Client: The target is a MerR family transcriptional regulator from Microbacteriaceae, possibly only one domain of it, and the binder is a nanobody. Both chains are numbered sequentially from their first residue.
Target sequence: MKLRQLAERTGASTATIKYWIREGIVPPGTLRNQTTAEYGTPHVERVELVRTLRGHFDLSIAEVRRLTSMIDDERAPVLGIMEACQLIATGLRRPEAPVEARHADLVGEVVRGADWPDVASVARDALAEALHVAEAAGFAIPAERLAQYAASLAEIAERDIEVVRRFTAEPSRAVAGGRPARQGGATSEQDTWKPSRDVVATRMLRGAHVQVQLLLAMNQLAHTSAAIRAHRDDAGGDVPPPAP
Starting nanobody: EVQLVESGGGLVEAGGSLRLSCVASGLTFRIYHMAWFRQVPGQEREFVSHISRFGRNIYYADSVKGRFTISRDNAKNAMYLQMNELKPDDTAVYYCAASREFDEDYYKPEYYDFWGQGTQVTVSS

A model of the two together, with the target as the first chain:
Amino acid sequence: MKLRQLAERTGASTATIKYWIREGIVPPGTLRNQTTAEYGTPHVERVELVRTLRGHFDLSIAEVRRLTSMIDDERAPVLGIMEACQLIATGLRRPEAPVEARHADLVGEVVRGADWPDVASVARDALAEALHVAEAAGFAIPAERLAQYAASLAEIAERDIEVVRRFTAEPSRAVAGGRPARQGGATSEQDTWKPSRDVVATRMLRGAHVQVQLLLAMNQLAHTSAAIRAHRDDAGGDVPPPAP
Amino acid sequence: EVQLVESGGGLVEAGGSLRLSCVASGLTFRIYHMAWFRQVPGQEREFVSHISRFGRNIYYADSVKGRFTISRDNAKNAMYLQMNELKPDDTAVYYCAASREFDEDYYKPEYYDFWGQGTQVTVSS
Repeated sequence: MKLRQLAERTGASTATIKYWIREGIVPPGTLRNQTTAEYGTPHVERVELVRTLRGHFDLSIAEVRRLTSMIDDERAPVLGIMEACQLIATGLRRPEAPVEARHADLVGEVVRGADWPDVASVARDALAEALHVAEAAGFAIPAERLAQYAASLAEIAERDIEVVRRFTAEPSRAVAGGRPARQGGATSEQDTWKPSRDVVATRMLRGAHVQVQLLLAMNQLAHTSAAIRAHRDDAGGDVPPPAP
Repeated sequence: EVQLVESGGGLVEAGGSLRLSCVASGLTFRIYHMAWFRQVPGQEREFVSHISRFGRNIYYADSVKGRFTISRDNAKNAMYLQMNELKPDDTAVYYCAASREFDEDYYKPEYYDFWGQGTQVTVSS
């Protein structure tokens, strides 16, 4: 397709796409004749990813380039790309100060008790900082309560990863890899069954964002409901104001 | 429905400073990209500055770089423009603008969906 068609298909302007090519985050088109560049499905997918990162998640060009460089590096593990996308979508950040040993040890006990892999991550450091903040605010959180959170979230996470795996399954010779039928009359999207790393990243970003919003709303609903029940039991049925 | 209200305009001597505010209401402010534009009577609106929805991307017109600073406070639903080293050429009506969609053409007025009424800034020599 021509640049104009790429712009129409992706909703980005031709000027925007040219800018992203110049910044090295969208690959250049293939020259067919002297000055005519042509674009394909990889360009559509990359432009969609860059639009998502820039527009929805507010990443700088440098931050976008860091992710697209990781995607383009065939040696980069897919799990690393997925983690980077989850951090972008959740907004979790590494604490500025080193985590105190006591809180790091509490997180280690949670990881061991949940039978989770013992690997370093931004999420572990963020949890340890959250425990520090909670303690400083006078909310001592018992280890058994942390274990209950871990057990409940582990079950949810295992079900979530099963869904993600269906959308990111490795090709074992999927129909998308066999293309002879496309010339004869195959006009189906099934000819591209294996998603590219760009599509995986875009799906991870959107899915993780939706999951975070769902969990936040569900958690508030659960706490508000428990508060209403407790006040009804104490006050003979009066409905309390919604909790913050 | 988005409503944008500018304040902080006025008369100031050349070399002086002024701080503009734009307070938004009827909206989820944090999902909007924000900008300042200015207009002299008889001229088109001129881009001044842009700040992205989370404040991670900030842009300035060349004419104001190093003198103006854009910021936002999502907790207060407000955007600010700190204007230092003001020049007579900075005299204009200043407008805040908002767009839900991001575009790399953030300097063009047509990408913004909502506009304030404007505040007059006058820089005397």
How does the starting design sit?

Consultant: Everything said here about structure or binding comes from a prediction model, not from a laboratory test, so whether any version really binds is unknown. In the model, the binder's CDR2 loop lies along the target's loop at Asp58 and Leu59. Binder Arg53, Phe54 and Arg56 all pack against target Asp58, and binder Asn57 hydrogen-bonds to target Arg54 and Asp58. The CDR3 loop covers a neighbouring helical patch: binder Phe102 rests on target Arg54 and Gly55, while binder Glu104 forms a salt bridge with target Arg54 and packs on target Thr16, Tyr19 and Trp20.

Client: Take R53N first, in CDR2. What does that substitution do?

Consultant: It makes the modelled interaction weaker, so the starting design remains the current lead. Binder Arg53 packs on target Asp58, whereas Asn53 only grazes it. Asparagine is shorter and uncharged, which probably suits an acidic neighbour less well.

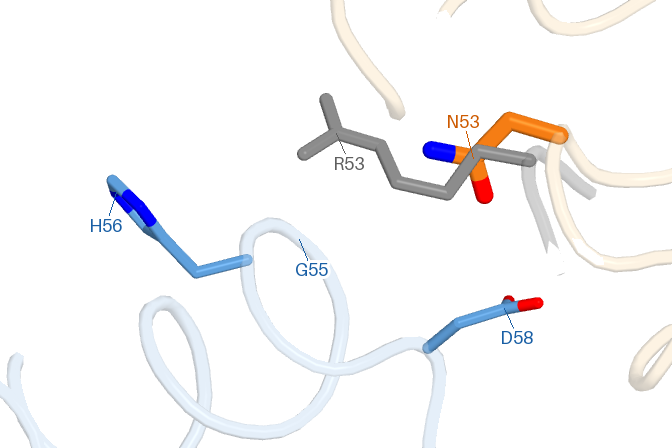
Close-up of R53N, with the old side chain in gray, the new one in orange and target Gly55, His56 and Asp58 in blue. Each close-up shows one of several predicted models, with close polar atoms joined by dashes; the text goes by what most predictions agree on, which may be fewer bonds.

Client: Y111L is in CDR3. How does that mutant fare?

Consultant: The modelled interaction gets stronger, and Y111L becomes the current lead. Neither Tyr111 nor Leu111 holds a steady contact with the target, so the local picture doesn't explain the gain. The differences appear elsewhere: binder Arg53 now hydrogen-bonds to the backbone of target His56, and binder Asp103 bonds to target Ser13.

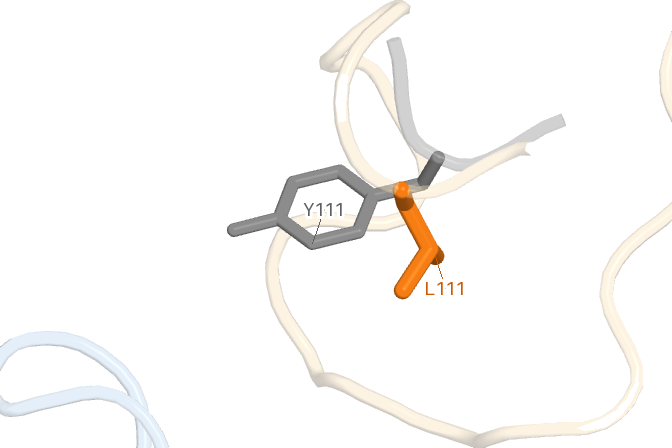
Close-up of Y111L, where no target residue is close enough to be drawn.

Client: Back to position 53, now with an acid: R53D?

Consultant: Weaker, by the model's estimate, and the lead is unchanged. Arg53 had been hydrogen-bonding to the backbone of target Gly55 and His56 and packing on His56 and Asp58. Asp53 keeps contact only with His56. Its neighbour Phe54 also leaves target Asp58, losing a backbone hydrogen bond there. Placing a negative charge near the acidic Asp58 is a likely reason.

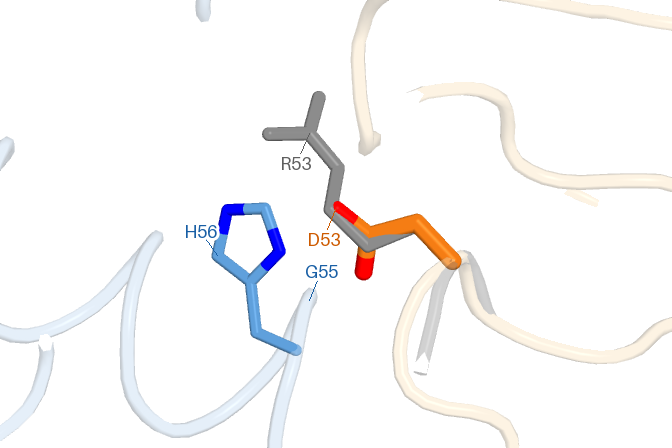
Close-up of R53D, with the old binder laid onto the new pose and target Gly55 and His56 drawn.

Client: What about F102E in CDR3?

Consultant: This one makes the modelled interaction much weaker, and it is not kept. In the lead, binder Phe102 packs on target Arg54 and Gly55. With Glu102 the model no longer settles on a trustworthy arrangement, so there are no new contacts to read. Losing a broad aromatic surface is the plausible cost.

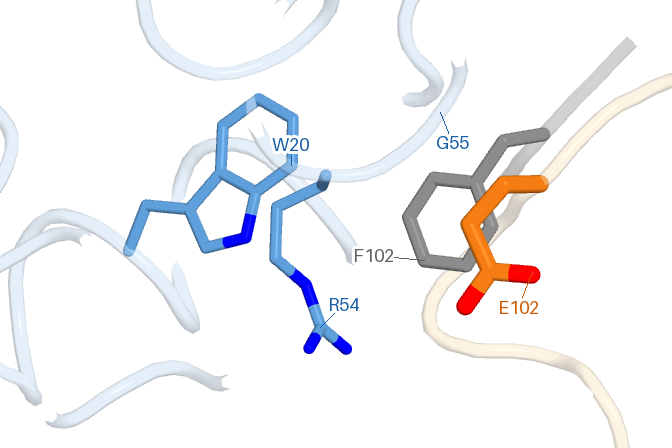
Close-up of F102E, with target Trp20, Arg54 and Gly55 drawn.

Client: H33R sits in CDR1, a loop not yet touched. Which way does it go?

Consultant: Stronger in the model, so the mutant carrying both Y111L and H33R is the current lead. Arg33 keeps the hydrogen bond His33 made to the backbone of target Gly55, but not the packing there. Elsewhere, binder Phe102 gains contact with target Trp20, while Arg53 stops packing on Asp58 and Phe54 on Phe57. With gains and losses mixed, the contacts don't settle why it improves.

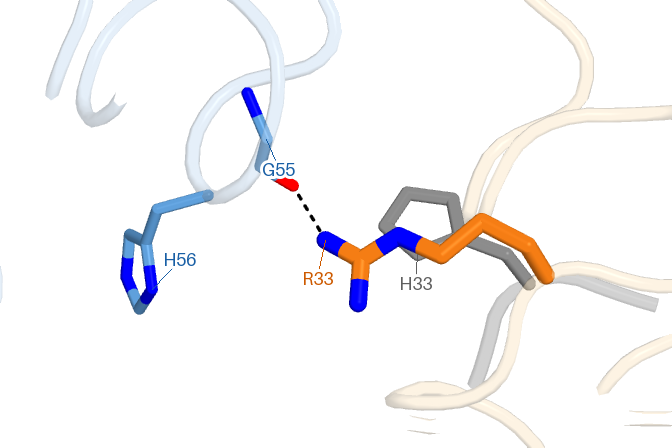
Close-up of H33R, with target Gly55 and His56 drawn.

Client: In CDR2, suppose the side chain at 56 is removed altogether: R56G?

Consultant: The predicted effect is a weaker interaction, and the lead stays put. Binder Arg56 packs on target Asp58 and Leu59, hydrogen-bonds to the backbone of Phe57 and pairs with Glu63, though it also lies near the like-charged Arg93. Gly56 retains only the bond from its own backbone to Asp58. Glycine has no side chain to make the rest, which probably accounts for the loss.

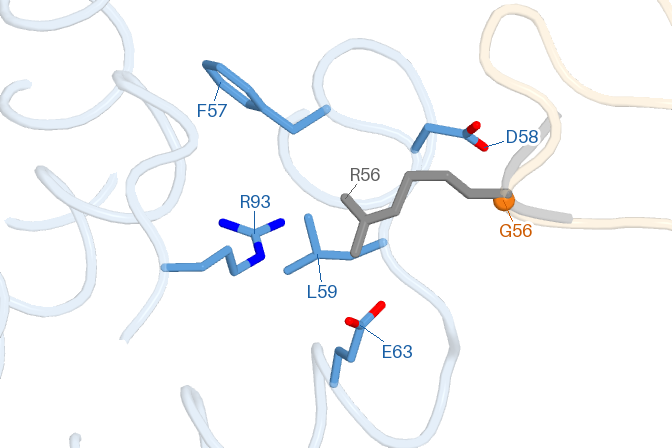
Close-up of R56G, with target Phe57, Asp58, Leu59, Glu63 and Arg93 drawn.

Client: Next is a triple mutant: R53S and Y59Q in CDR2 with D103L in CDR3.

Consultant: Together they leave the modelled interaction much weaker, and none is carried forward. In the lead, binder Arg53 hydrogen-bonds to target His56, Tyr59 to Arg54, and Asp103 to Ser13 and Thr16. The mutant has no dependable predicted pose, so the fate of each bond is unclear. Leucine's side chain cannot hydrogen-bond, which may contribute, but the blame can't be divided among the three.

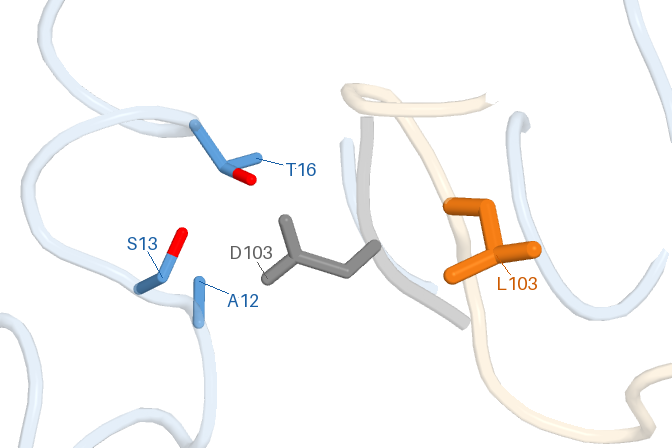
Close-up of D103L from the triple mutant, with target Ala12, Ser13 and Thr16 drawn.

Client: And N57R, in the middle of CDR2?

Consultant: Much weaker, according to the model; the current lead stands. Binder Asn57 hydrogen-bonds to target Arg54 and Asp58 and to the backbone of Asp58 and Leu59. Arg57 gives no pose worth trusting. A large, positively charged side chain so near target Arg54 is probably unwelcome.

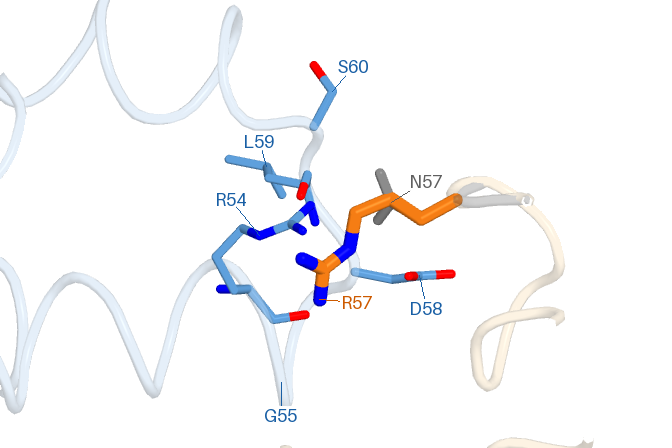
Close-up of N57R, laid onto the earlier design's pose, with target Arg54, Gly55, Asp58, Leu59 and Ser60 drawn.

Client: F54H exchanges one ring for another. Does the model notice?

Consultant: Hardly: the modelled interaction is about as strong as before, and Phe54 stays in the lead. Either residue packs on target Asp58 and makes a backbone hydrogen bond to it. Histidine is also aromatic, which may be why it substitutes so evenly.

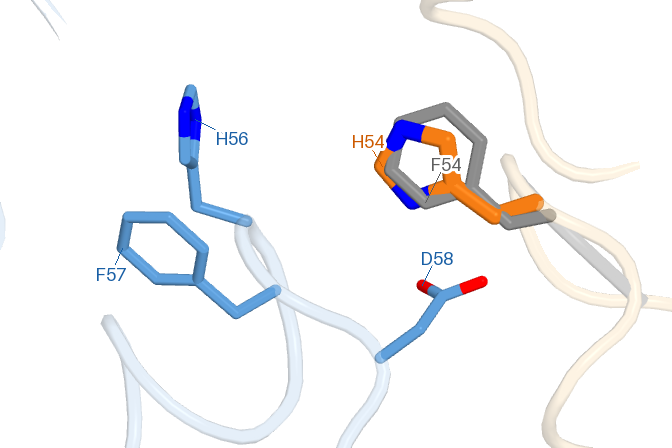
Close-up of F54H, with target His56, Phe57 and Asp58 drawn.

Client: Position 57 again, with a small polar residue: N57S?

Consultant: That substitution makes the modelled interaction much weaker, so Asn57 stays. Ser57 still hydrogen-bonds to target Arg54 and Asp58, but the bonds to the backbone of Asp58 and Leu59 disappear. Serine is smaller than asparagine and probably can't serve all these partners at once.

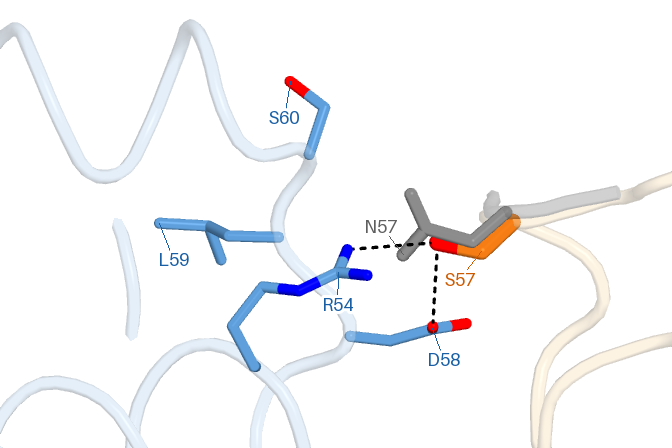
Close-up of N57S, with target Arg54, Asp58, Leu59 and Ser60 drawn.

Client: R56K keeps the positive charge at 56. Is that enough?

Consultant: It appears so, since the modelled interaction barely changes; the lead keeps Arg56. Lys56 holds the backbone hydrogen bond to target Asp58 and still packs on it, but gives up Leu59, the backbone of Phe57 and the salt bridge with Glu63. Those extra contacts seem to add little in the prediction.

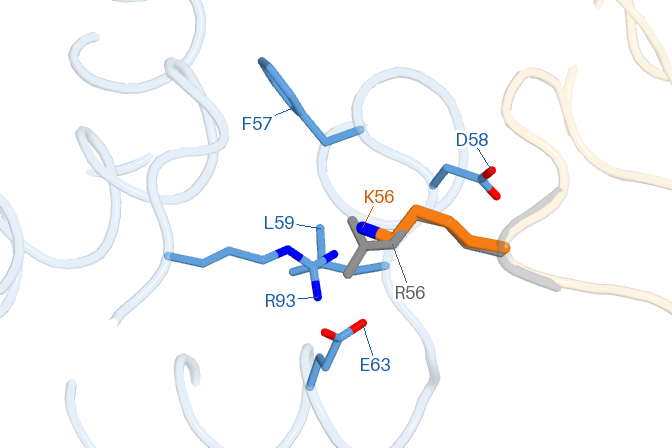
Close-up of R56K, with target Phe57, Asp58, Leu59, Glu63 and Arg93 drawn.

Client: Now R53K in CDR2, combined with D105V and E110S in CDR3.

Consultant: The trio makes the modelled interaction stronger, and all three substitutions join the current lead. Lys53 hydrogen-bonds to the backbone of target Gly55 and His56 and packs on His56, where Arg53 had bonded to His56 alone. Residue 105 grazes target Ser13, Ala15 and Thr16 both before and after, and residue 110 has no steady contact either way. Lysine preserves the positive charge, but no single substitution can claim the gain.

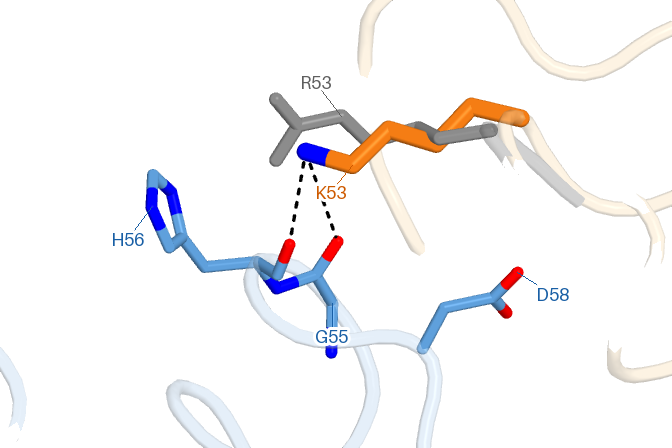
Close-up of R53K from the triple mutant, with target Gly55, His56 and Asp58 drawn.

Client: What happens with E104L in CDR3?

Consultant: The modelled interaction gets much weaker, and Glu104 is retained. It packs on target Thr16, Tyr19 and Trp20, hydrogen-bonds to Trp20 and forms a salt bridge with Arg54. Leu104 yields no reliable pose. Leucine has no charge to offer Arg54, a likely part of the loss.

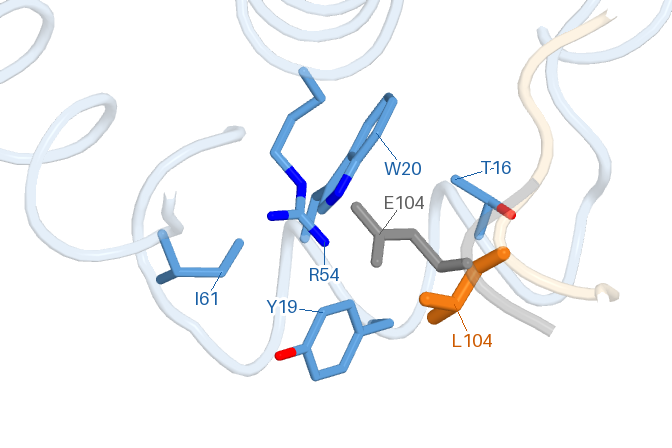
Close-up of E104L, with target Thr16, Tyr19, Trp20, Arg54 and Ile61 drawn.

Client: Y59H, at the far end of CDR2?

Consultant: No real change in predicted strength, so the lead keeps Tyr59. That residue hydrogen-bonds to target Arg54, while His59 has no steady contact. Binder Arg33 and Arg56 also lose their bonds to the backbone of target Gly55 and Phe57. Since the prediction holds level anyway, these bonds look dispensable, at least in this mutant.

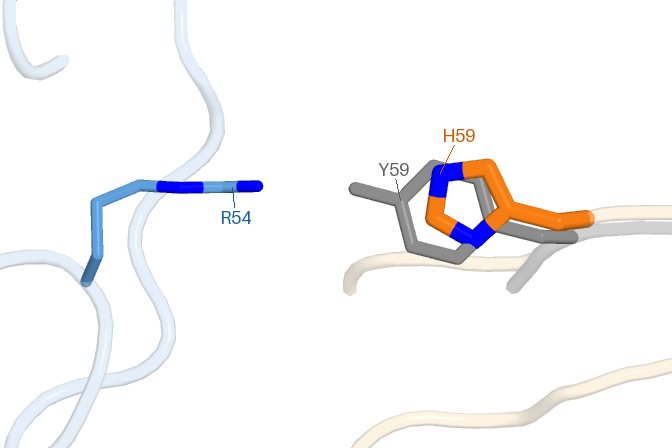
Close-up of Y59H, with target Arg54 drawn.

Client: The lead has changed since R56K was tried. Does the same substitution behave differently now?

Consultant: No, the modelled interaction again stays about level, and Arg56 remains. In this lead Arg56 no longer pairs with target Glu63. Lys56 keeps the packing and the backbone bond at Asp58, loses the bond to the backbone of Phe57, and is no longer close to Arg93. A positive charge is common to both residues, which may be what counts.

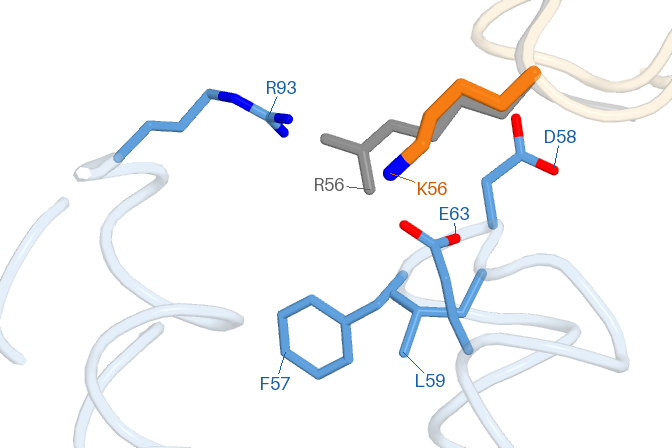
Close-up of R56K in the newer lead, with target Phe57, Asp58, Leu59, Glu63 and Arg93 drawn.

Client: And G55H in CDR2 together with E101D and F102Q in CDR3?

Consultant: Much weaker in the model, and all three are dropped. Binder Gly55 loses its backbone hydrogen bond to target Asp58, with His55 only skimming that residue. Glu101 has a salt bridge with target Arg51 that the shorter Asp101 lacks. Phe102 packs on target Trp20, Arg54 and Gly55; Gln102 reaches only Gly55. The lost aromatic ring may matter, as F102E alone also did badly, but the shares can't be separated.

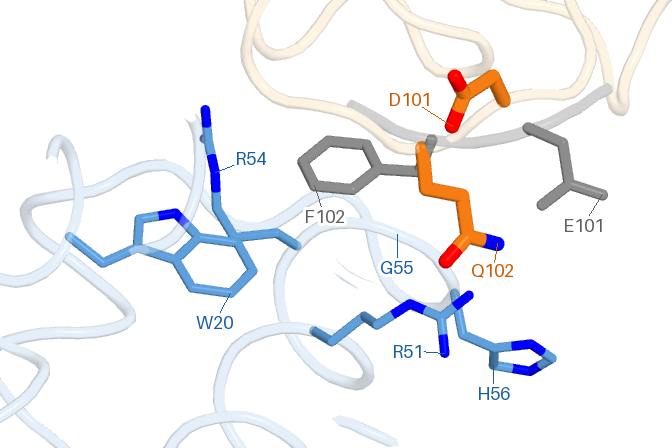
Close-up of F102Q and E101D from the triple mutant, with target Trp20, Arg51, Arg54, Gly55 and His56 drawn.

Client: Where does that leave the best design?

Consultant: The overall best carries H33R, R53K, D105V, E110S and Y111L, and its modelled interaction is much stronger than the starting design's.
Final nanobody: EVQLVESGGGLVEAGGSLRLSCVASGLTFRIYRMAWFRQVPGQEREFVSHISKFGRNIYYADSVKGRFTISRDNAKNAMYLQMNELKPDDTAVYYCAASREFDEVYYKPSLYDFWGQGTQVTVSS

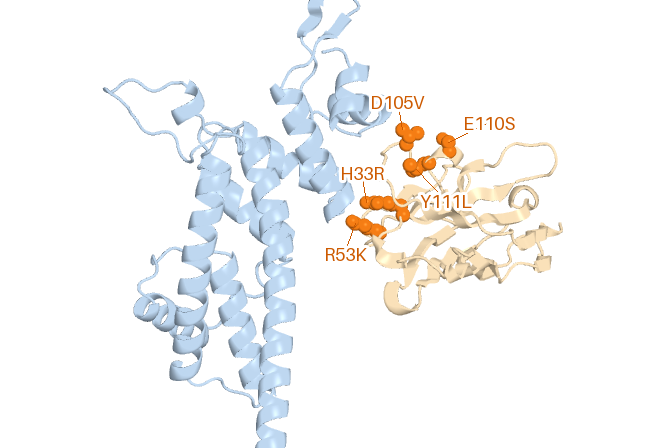
The whole final complex, with the target in pale blue, the binder in pale orange and the side chains that differ from the start as orange spheres.

Client: So what does this target want from a binder?

Consultant: The predictions favor an acid at binder position 104, facing target Arg54 and Trp20, and an aromatic at 102 over the same patch. They favor asparagine at 57, since both a larger charged residue and a smaller polar one do much worse. Positions 53 and 56 suit basic side chains beside target His56 and Asp58: arginine and lysine are equivalent at 56, while lysine at 53 is supported only as part of a trio. Arginine does better than histidine at 33, and leucine better than tyrosine at 111, though the contacts explain neither.

Position 54 accepts phenylalanine or histidine, and 59 tolerates tyrosine or histidine. Glycine at 55, glutamate at 101 and aspartate at 103 make sensible contacts, but were changed only in combinations, so their individual worth is open.

What to avoid is an acid or asparagine at 53, glycine at 56, arginine or serine at 57, glutamate at 102 and leucine at 104.